Researcher: A phenylalanine on a short helix stands out in this largely hydrophobic site on carbon monoxide dehydrogenase subunit G, from Propionibacteriaceae.

The target is MKLDYTHSYDAAPETVAALLRNTAFLDDVATHAGATEHTVEVTADHTKLGMVLAVPGNLTKFIGSSIRINQVFRFEALRADGSIPGTVEVDVPGMPVEVNATAALTPRGARTEGRYTGDLTVRVPLFGKKIESQVEPFITDAFDGLERRATDWLSRKP

The starting minibinder, with two helices and 66 residues, is GPLKNSVKRGVAPIQLITLIGISIVIRARAKKFYAKIKDEKERKKKLEEVDEAPMKWIQSFIKGFQ

In silico complex, binder last:
């Protein structure tokens, strides 16, 4: 399944990349994702966010009582043109699911355009275009829903 | 502030797509688990019930970012 979306950030690329290395911010991301436990690892090479999600009771026979999702961000050095190349990788231990995406940060005046392009890979028998077409409208609605969240940030300021 | 929310919104689709992938795995495993049910109508009903739960799980995730 293809992933290709852009997002506009109200800061320079290096400021955006720095936020994705900020532990307090990543704790907040895990909380909003609904994690019951999480880990944050920041090194010179990457940022790793591990999250544990509880599995609904009627699904536990198929995937267990919880799942762990490991998300790794890597951002390269700031280029002369002001852009920052990067990647996002997602792995789900014990599950045949992974996400691999390019996460390019490009300056747009005082703002950044983040472009995320890549693939969701699910290695199961019978995975096909019918499943992809069933979920595509849902993904579109989810992106539209996320755009309405900016007001929460503004309501925290005096 | 607006930047922290904006960055969360920029990465949340990756997390959502991961949950969709997990839902596909759940359906594949449920199809195998229920393959022994002889009555096709009953088997399809069981598979439909499995599909509803992952969609509710995904909706709860989306609400967490709204």
């Amino acid at each position: 399944m293809k992933l290709d979306y852009t997002h506009s950030y109200d800061a320079a690329p290096e400021t955006v990349a720095a936020l994705l290395r900020n532990t307090a911010f990543l704790d907040d991301v895990a909380t909003h994702a609904g994690a019951t436990e999480h880990t944050v690892e920041v090194t010179a090479d990457h940022t790793k966010l591990g999250m544990v999600l509880a599995v609904p009771g009627n699904l536990t026979k198929f995937i267990g009582s919880s799942i762990r999702i490991n998300q790794v961000f890597r951002f390269e050095a700031l280029r002369a043109d002001g852009s920052i190349p990067g990647t996002v990788e997602v792995d789900v231990p014990g599950m045949p699911v992974e996400v691999n995406a390019t996460a390019a940060l490009t300056p747009r005046g005082a703002r950044t355009e983040g472009r995320y392009t890549g693939d969701l890979t699910v290695r199961v028998p019978l995975f096909g275009k019918k499943i992809e077409s069933q979920v595509e409208p849902f993904i579109t609605d989810a992106f539209d829903g996320l755009e309405r969240r900016a007001t929460d940030w503004l309501s925290r300021k005096p | 502030g607006p930047l922290k929310n904006s960055v969360k919104r920029g990465v949340a689709p990756i997390q959502l797509i991961t949950l969709i992938g997990i839902s596909i795995v759940i359906r594949a495993r449920a199809k195998k688990f229920y393959a022994k049910i002889k009555d096709e109508k009953e088997r399809k009903k069981k598979l439909e019930e499995v599909d509803e739960a992952p969609m509710k799980w995904i909706q709860s995730f989306i609400k967490g970012f709204q």

Modeller: That is target F62. All structures and mutation effects here are inferred from computed models, with nothing measured. Each trial is compared with the parent, the best design so far.

Researcher: Binder I14, in the first helix, rests against target L3 and V88. What verdict would you give I to F at position 14?

Modeller: Neutral; predicted binding is flat, so the parent stays. The ring reaches target V88, A101, Y116 and F143, but contacts lost elsewhere, including hydrogen bonds to target Y5 and H7, may offset that.

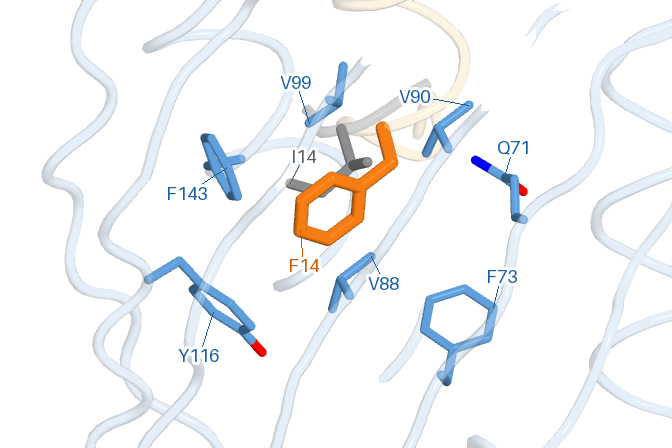
I to F at position 14 near target V88, Y116 and F143, with the old side chain gray, the new one orange and target residues blue. In every panel, a dashed line is a polar contact in that particular model; only those that persist from model to model count as bonds in the text.

Researcher: Binder I26 meets target L59, F62 and I63. Categorise I to V at position 26.

Modeller: Affinity-neutral in the prediction, and not kept. The shorter valine retains only I63, while binder V25 gains target V124, perhaps compensating.

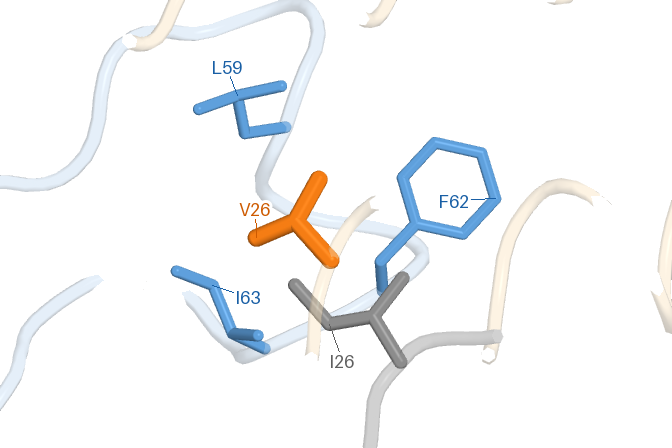
I to V at position 26, with target L59, F62 and I63.

Researcher: Binder K4 touches target L19 and F25, and binder F65, in the tail, touches H32, A33 and L146. Does K to V at position 4 with F to Y at position 65 improve binding?

Modeller: No, the pair is predicted to be roughly neutral and is dropped. Valine keeps lysine's partners and tyrosine holds only A33. Their separate effects are unknown.

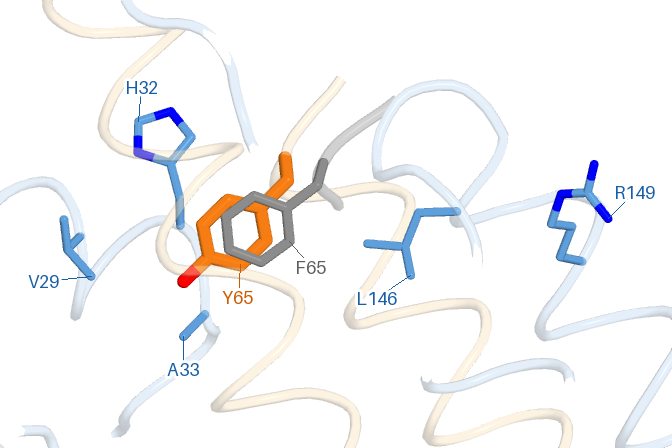
F to Y at position 65, with target H32, A33 and L146.

Researcher: Binder I17 contacts target L3, V99 and L120, and binder A53, in the second helix, contacts L59. Take I to V at position 17 with A to P at position 53: tighter, looser or the same?

Modeller: Much looser, as predicted, with no reliable placement of the binder. Valine may underfill its pocket, or proline may distort the helix; this trial cannot separate them.

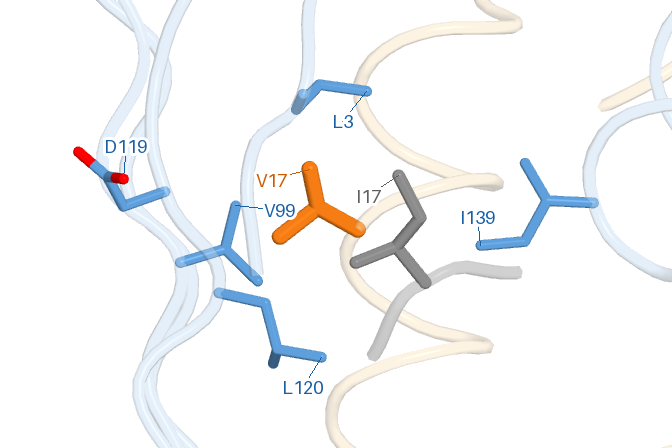
I to V at position 17, overlaid on the parent's pose, with target L3, V99 and L120.

Researcher: Binder Q15 lies against target M51 and hydrogen-bonds to Q71. Your verdict on Q to K at position 15?

Modeller: Strongly unfavourable; predicted binding falls and the pose becomes uncertain. Lysine probably cannot replace the amide's hydrogen bond, and it brings a charge into greasy surroundings.

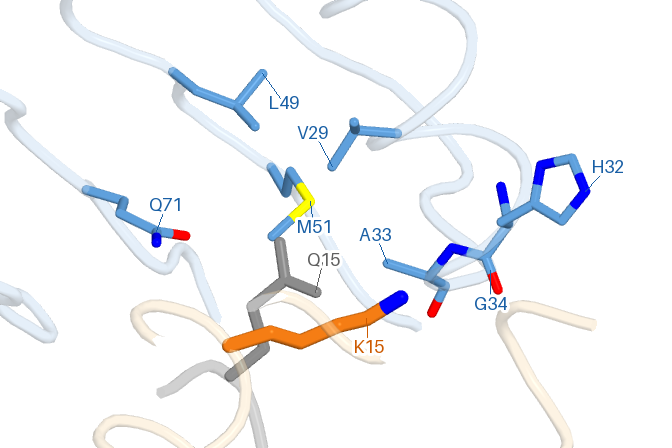
Q to K at position 15, overlaid on the parent's pose, with target L49, M51 and Q71.

Researcher: Binder R29 leans on target F62 and hydrogen-bonds to its backbone. Categorise R to I at position 29.

Modeller: Sharply affinity-reducing in the model, with no dependable pose. Isoleucine lacks arginine's reach and side-chain donors, so that bond is the likely loss.

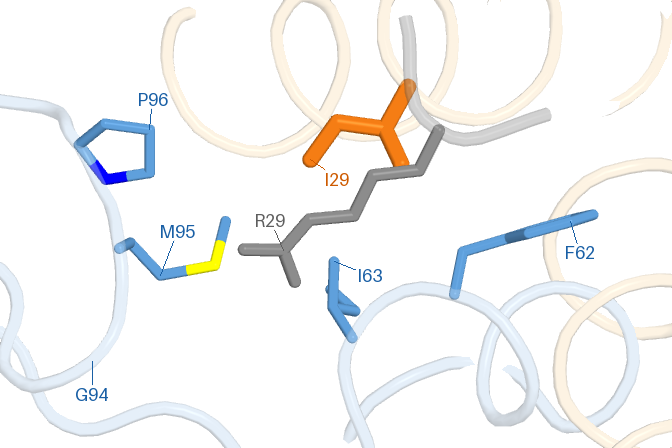
R to I at position 29, overlaid on the parent's pose, with target F62, I63 and M95.

Researcher: Binder L3 touches target A11 and L19. Does L to H at position 3 improve binding?

Modeller: No, predicted binding is about level, and the starting design remains the parent. Histidine finds no lasting partner and hydrogen bonds to target Y5 and H7 disappear. New contacts with target V124 and F127 may compensate.

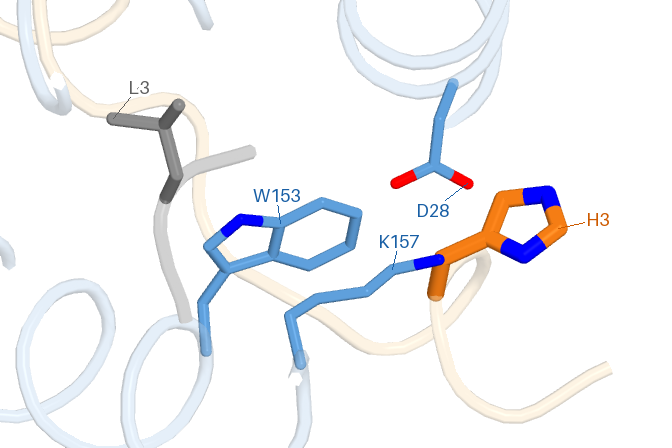
L to H at position 3, with the parent overlaid on the new pose, near target D28, W153 and K157.

Researcher: Back to binder K4, against target L19 and F25. With K to E at position 4, is binding tighter, looser or the same?

Modeller: Tighter, by prediction, and this becomes the parent. Glutamate keeps both partners, while binder V11 gains target L20 and binder L16 gains F143. Negative charge may suit the start of the helix, but no new salt bridge explains the gain.

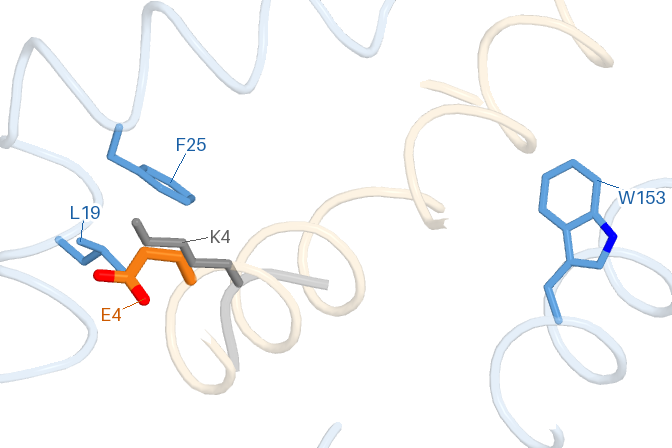
K to E at position 4, with target L19, F25 and W153.

Researcher: In this parent, binder I14 still meets target L3 and V88. What verdict does I to F at position 14 get now?

Modeller: Unfavourable; computed binding goes down. The ring reaches target V88, A101 and Y116, but binder L16, I17 and I22 lose F143, V99 and I67 respectively. Its bulk may unsettle the helix in this background.

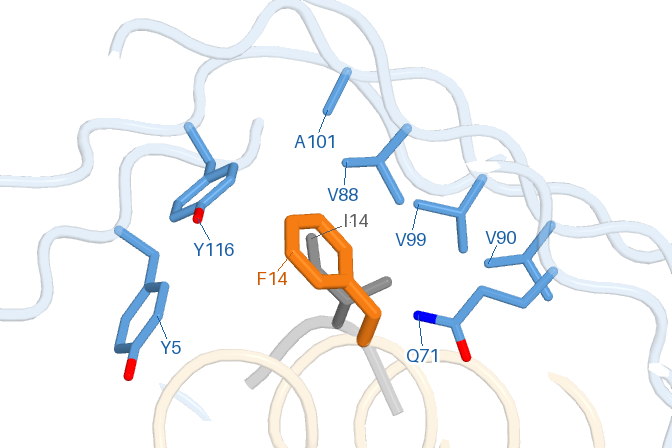
I to F at position 14, with target V88, A101 and Y116.

Researcher: Binder G10 makes a backbone hydrogen bond to target Y5. Categorise G to T at position 10.

Modeller: Affinity-reducing, the model predicts. Threonine touches target Y9, while the Y5 bond and binder S6's bonds to target H7 vanish. A side chain here may displace this stretch.

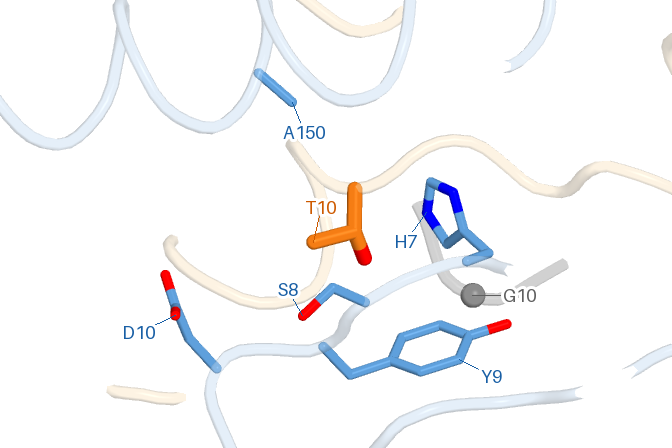
G to T at position 10, with the parent overlaid on the new pose, near target H7, S8 and Y9.

Researcher: Binder A53 sits against target L59. Does A to G at position 53 improve binding?

Modeller: No, it makes predicted binding far worse and leaves the pose unresolved. Glycine removes the methyl group and, like the earlier proline, favours helices less than alanine does. Either could matter.

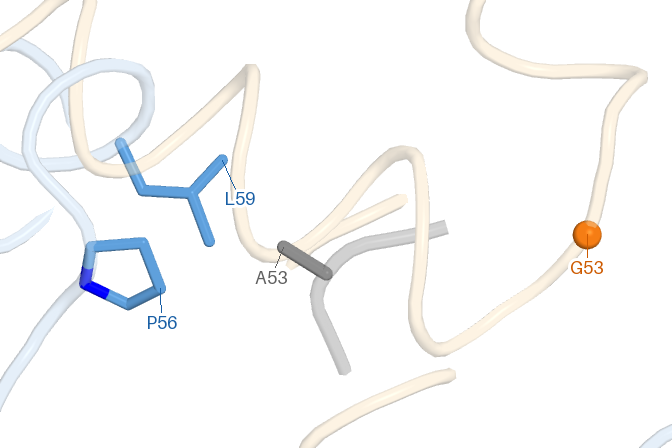
A to G at position 53, overlaid on the parent's pose, with target P56 and L59.

Researcher: Return to binder G10 and its bond to target Y5. Is G to L at position 10 tighter, looser or the same?

Modeller: Looser in the prediction. Leucine reaches target Y9, L20 and Y116, yet the Y5 and H7 bonds go again. Histidine at position 3 lost those without penalty, so crowding or glycine's backbone freedom may matter more.

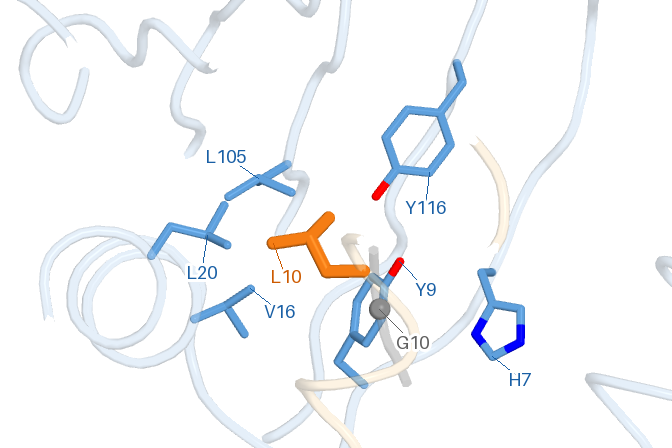
G to L at position 10, with target Y9, L20 and Y116.

Researcher: Binder F61, late in the second helix, touches target A33. Your verdict on F to P at position 61?

Modeller: Very unfavourable; expected binding drops, and no trustworthy pose emerges. Proline removes the aromatic ring and probably disrupts the helix.

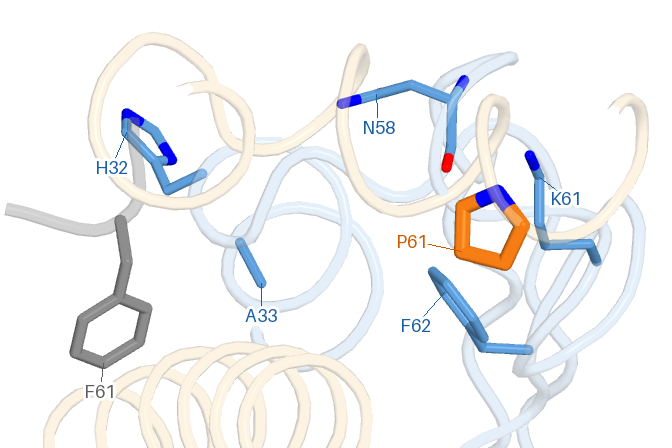
F to P at position 61, overlaid on the parent's pose, with target H32 and A33.

Researcher: Binder K31 only grazes target I131, and binder Y34 rests on F62. Categorise K to N at position 31 with Y to R at position 34.

Modeller: Heavily affinity-reducing, as computed, with the binder's placement uncertain. Losing the ring beside F62 is a plausible cause, but neither mutation is isolated.

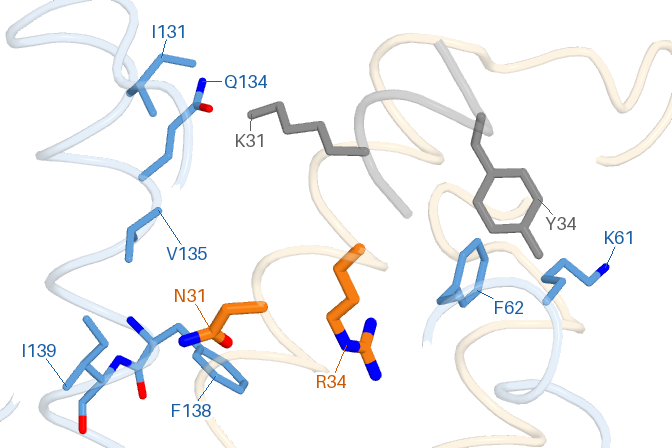
Y to R at position 34 and K to N at position 31, overlaid on the parent's pose, with target F62 and I131.

Researcher: Binder Q59 and K63, in the second helix, have no consistent target partners. Does Q to F at position 59 with K to R at position 63 improve binding?

Modeller: No, the prediction is roughly neutral, so neither is kept. The replacements also stay clear of the target, which probably explains it.

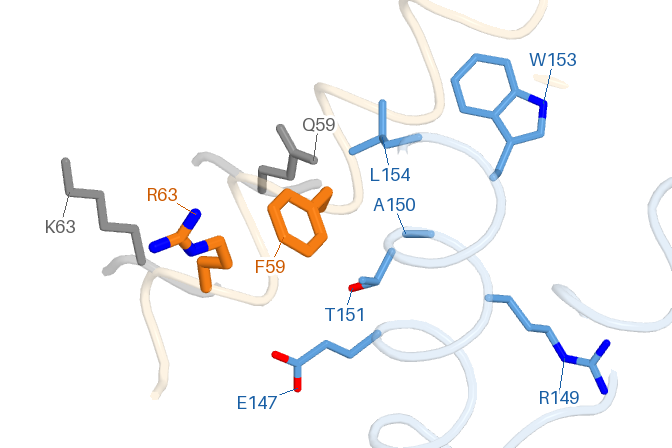
Q to F at position 59 and K to R at position 63, with target R149, W153 and L154.

Researcher: Again binder F61, on target A33. With F to W at position 61, tighter, looser or the same?

Modeller: About the same predicted binding; the parent stands. Tryptophan keeps A33 and adds a hydrogen bond to its backbone. Either aromatic ring seems to serve.

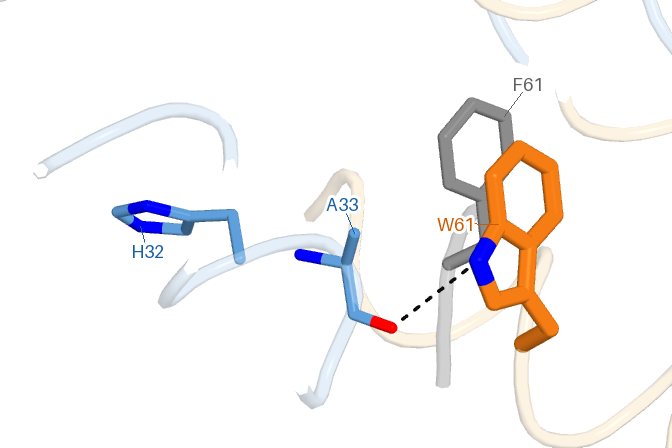
F to W at position 61, with target H32 and A33.

Researcher: Binder P54, within the second helix, contacts target L59. What verdict would you give P to S at position 54?

Modeller: Favourable; predicted binding goes up, giving a new parent. Serine hardly reaches L59, though binder I24 gains target I131. Restoring a backbone NH may relax the helix.

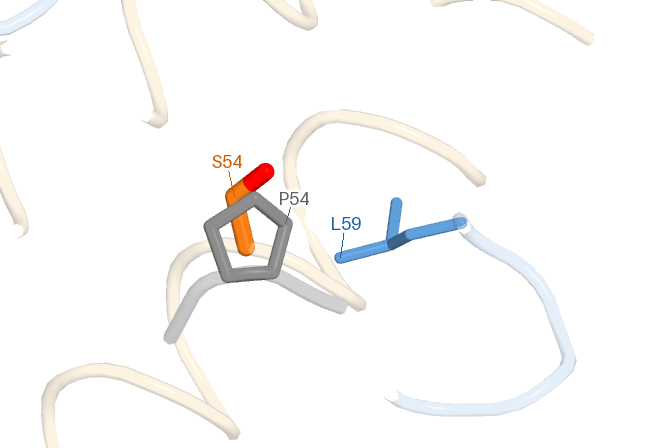
P to S at position 54, with the parent overlaid on the new pose, near target L59.

Researcher: Binder P13 touches target Y5, F143 and L146, and binder I14 now touches V88. Categorise P to A at position 13 with I to F at position 14.

Modeller: Affinity-enhancing in the prediction, and both are kept. Alanine retains F143, phenylalanine meets target V88, V99 and Y116, and binder V11 gains a backbone hydrogen bond to target Q71, although the Y5 bond goes. Removing proline may let the helix accommodate the ring, but alanine is never tried alone and the parent now carries S54.

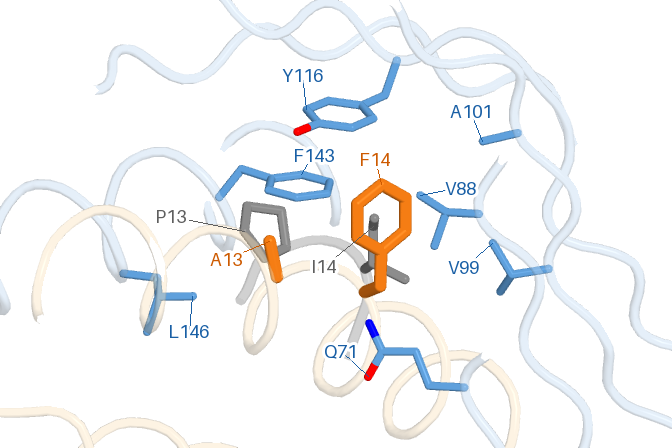
P to A at position 13 and I to F at position 14, with target V88, V99, Y116 and F143.

Researcher: Which design comes out best overall?

Modeller: That one, carrying E4, A13, F14 and S54. It has a confidently modelled interface and far better predicted binding than the start.

Its sequence is GPLENSVKRGVAAFQLITLIGISIVIRARAKKFYAKIKDEKERKKKLEEVDEASMKWIQSFIKGFQ

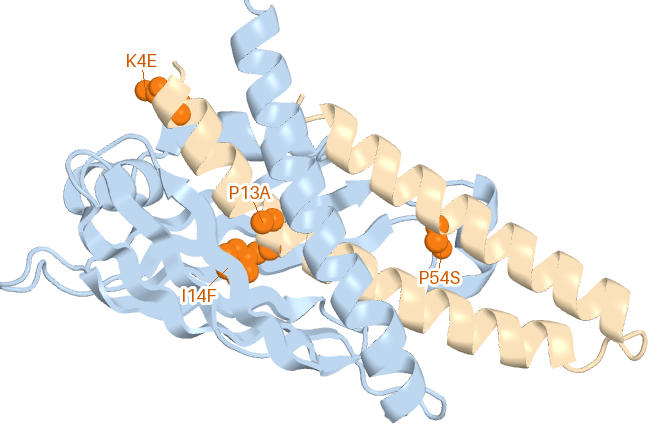
The final complex, with the target pale blue, the binder pale orange and side chains changed from the start as orange spheres.

Researcher: So what does this target want from a binder?

Modeller: The predictions favour a long helix presenting hydrophobic side chains, including V7, V11, I17, I22 and I26, to the target's greasy site. Binder Q15 supplies an amide for target Q71, while binder R29 bonds to the backbone of target F62, with F33 and Y34 alongside. They also favour glutamate at binder position 4, glycine at 10, alanine at 53, serine over proline at 54 and an aromatic at 61. Phenylalanine at 14 is favoured only in the design with A13 and S54. They argue against new helical prolines, threonine or leucine at 10, lysine at 15, isoleucine at 29 and glycine at 53.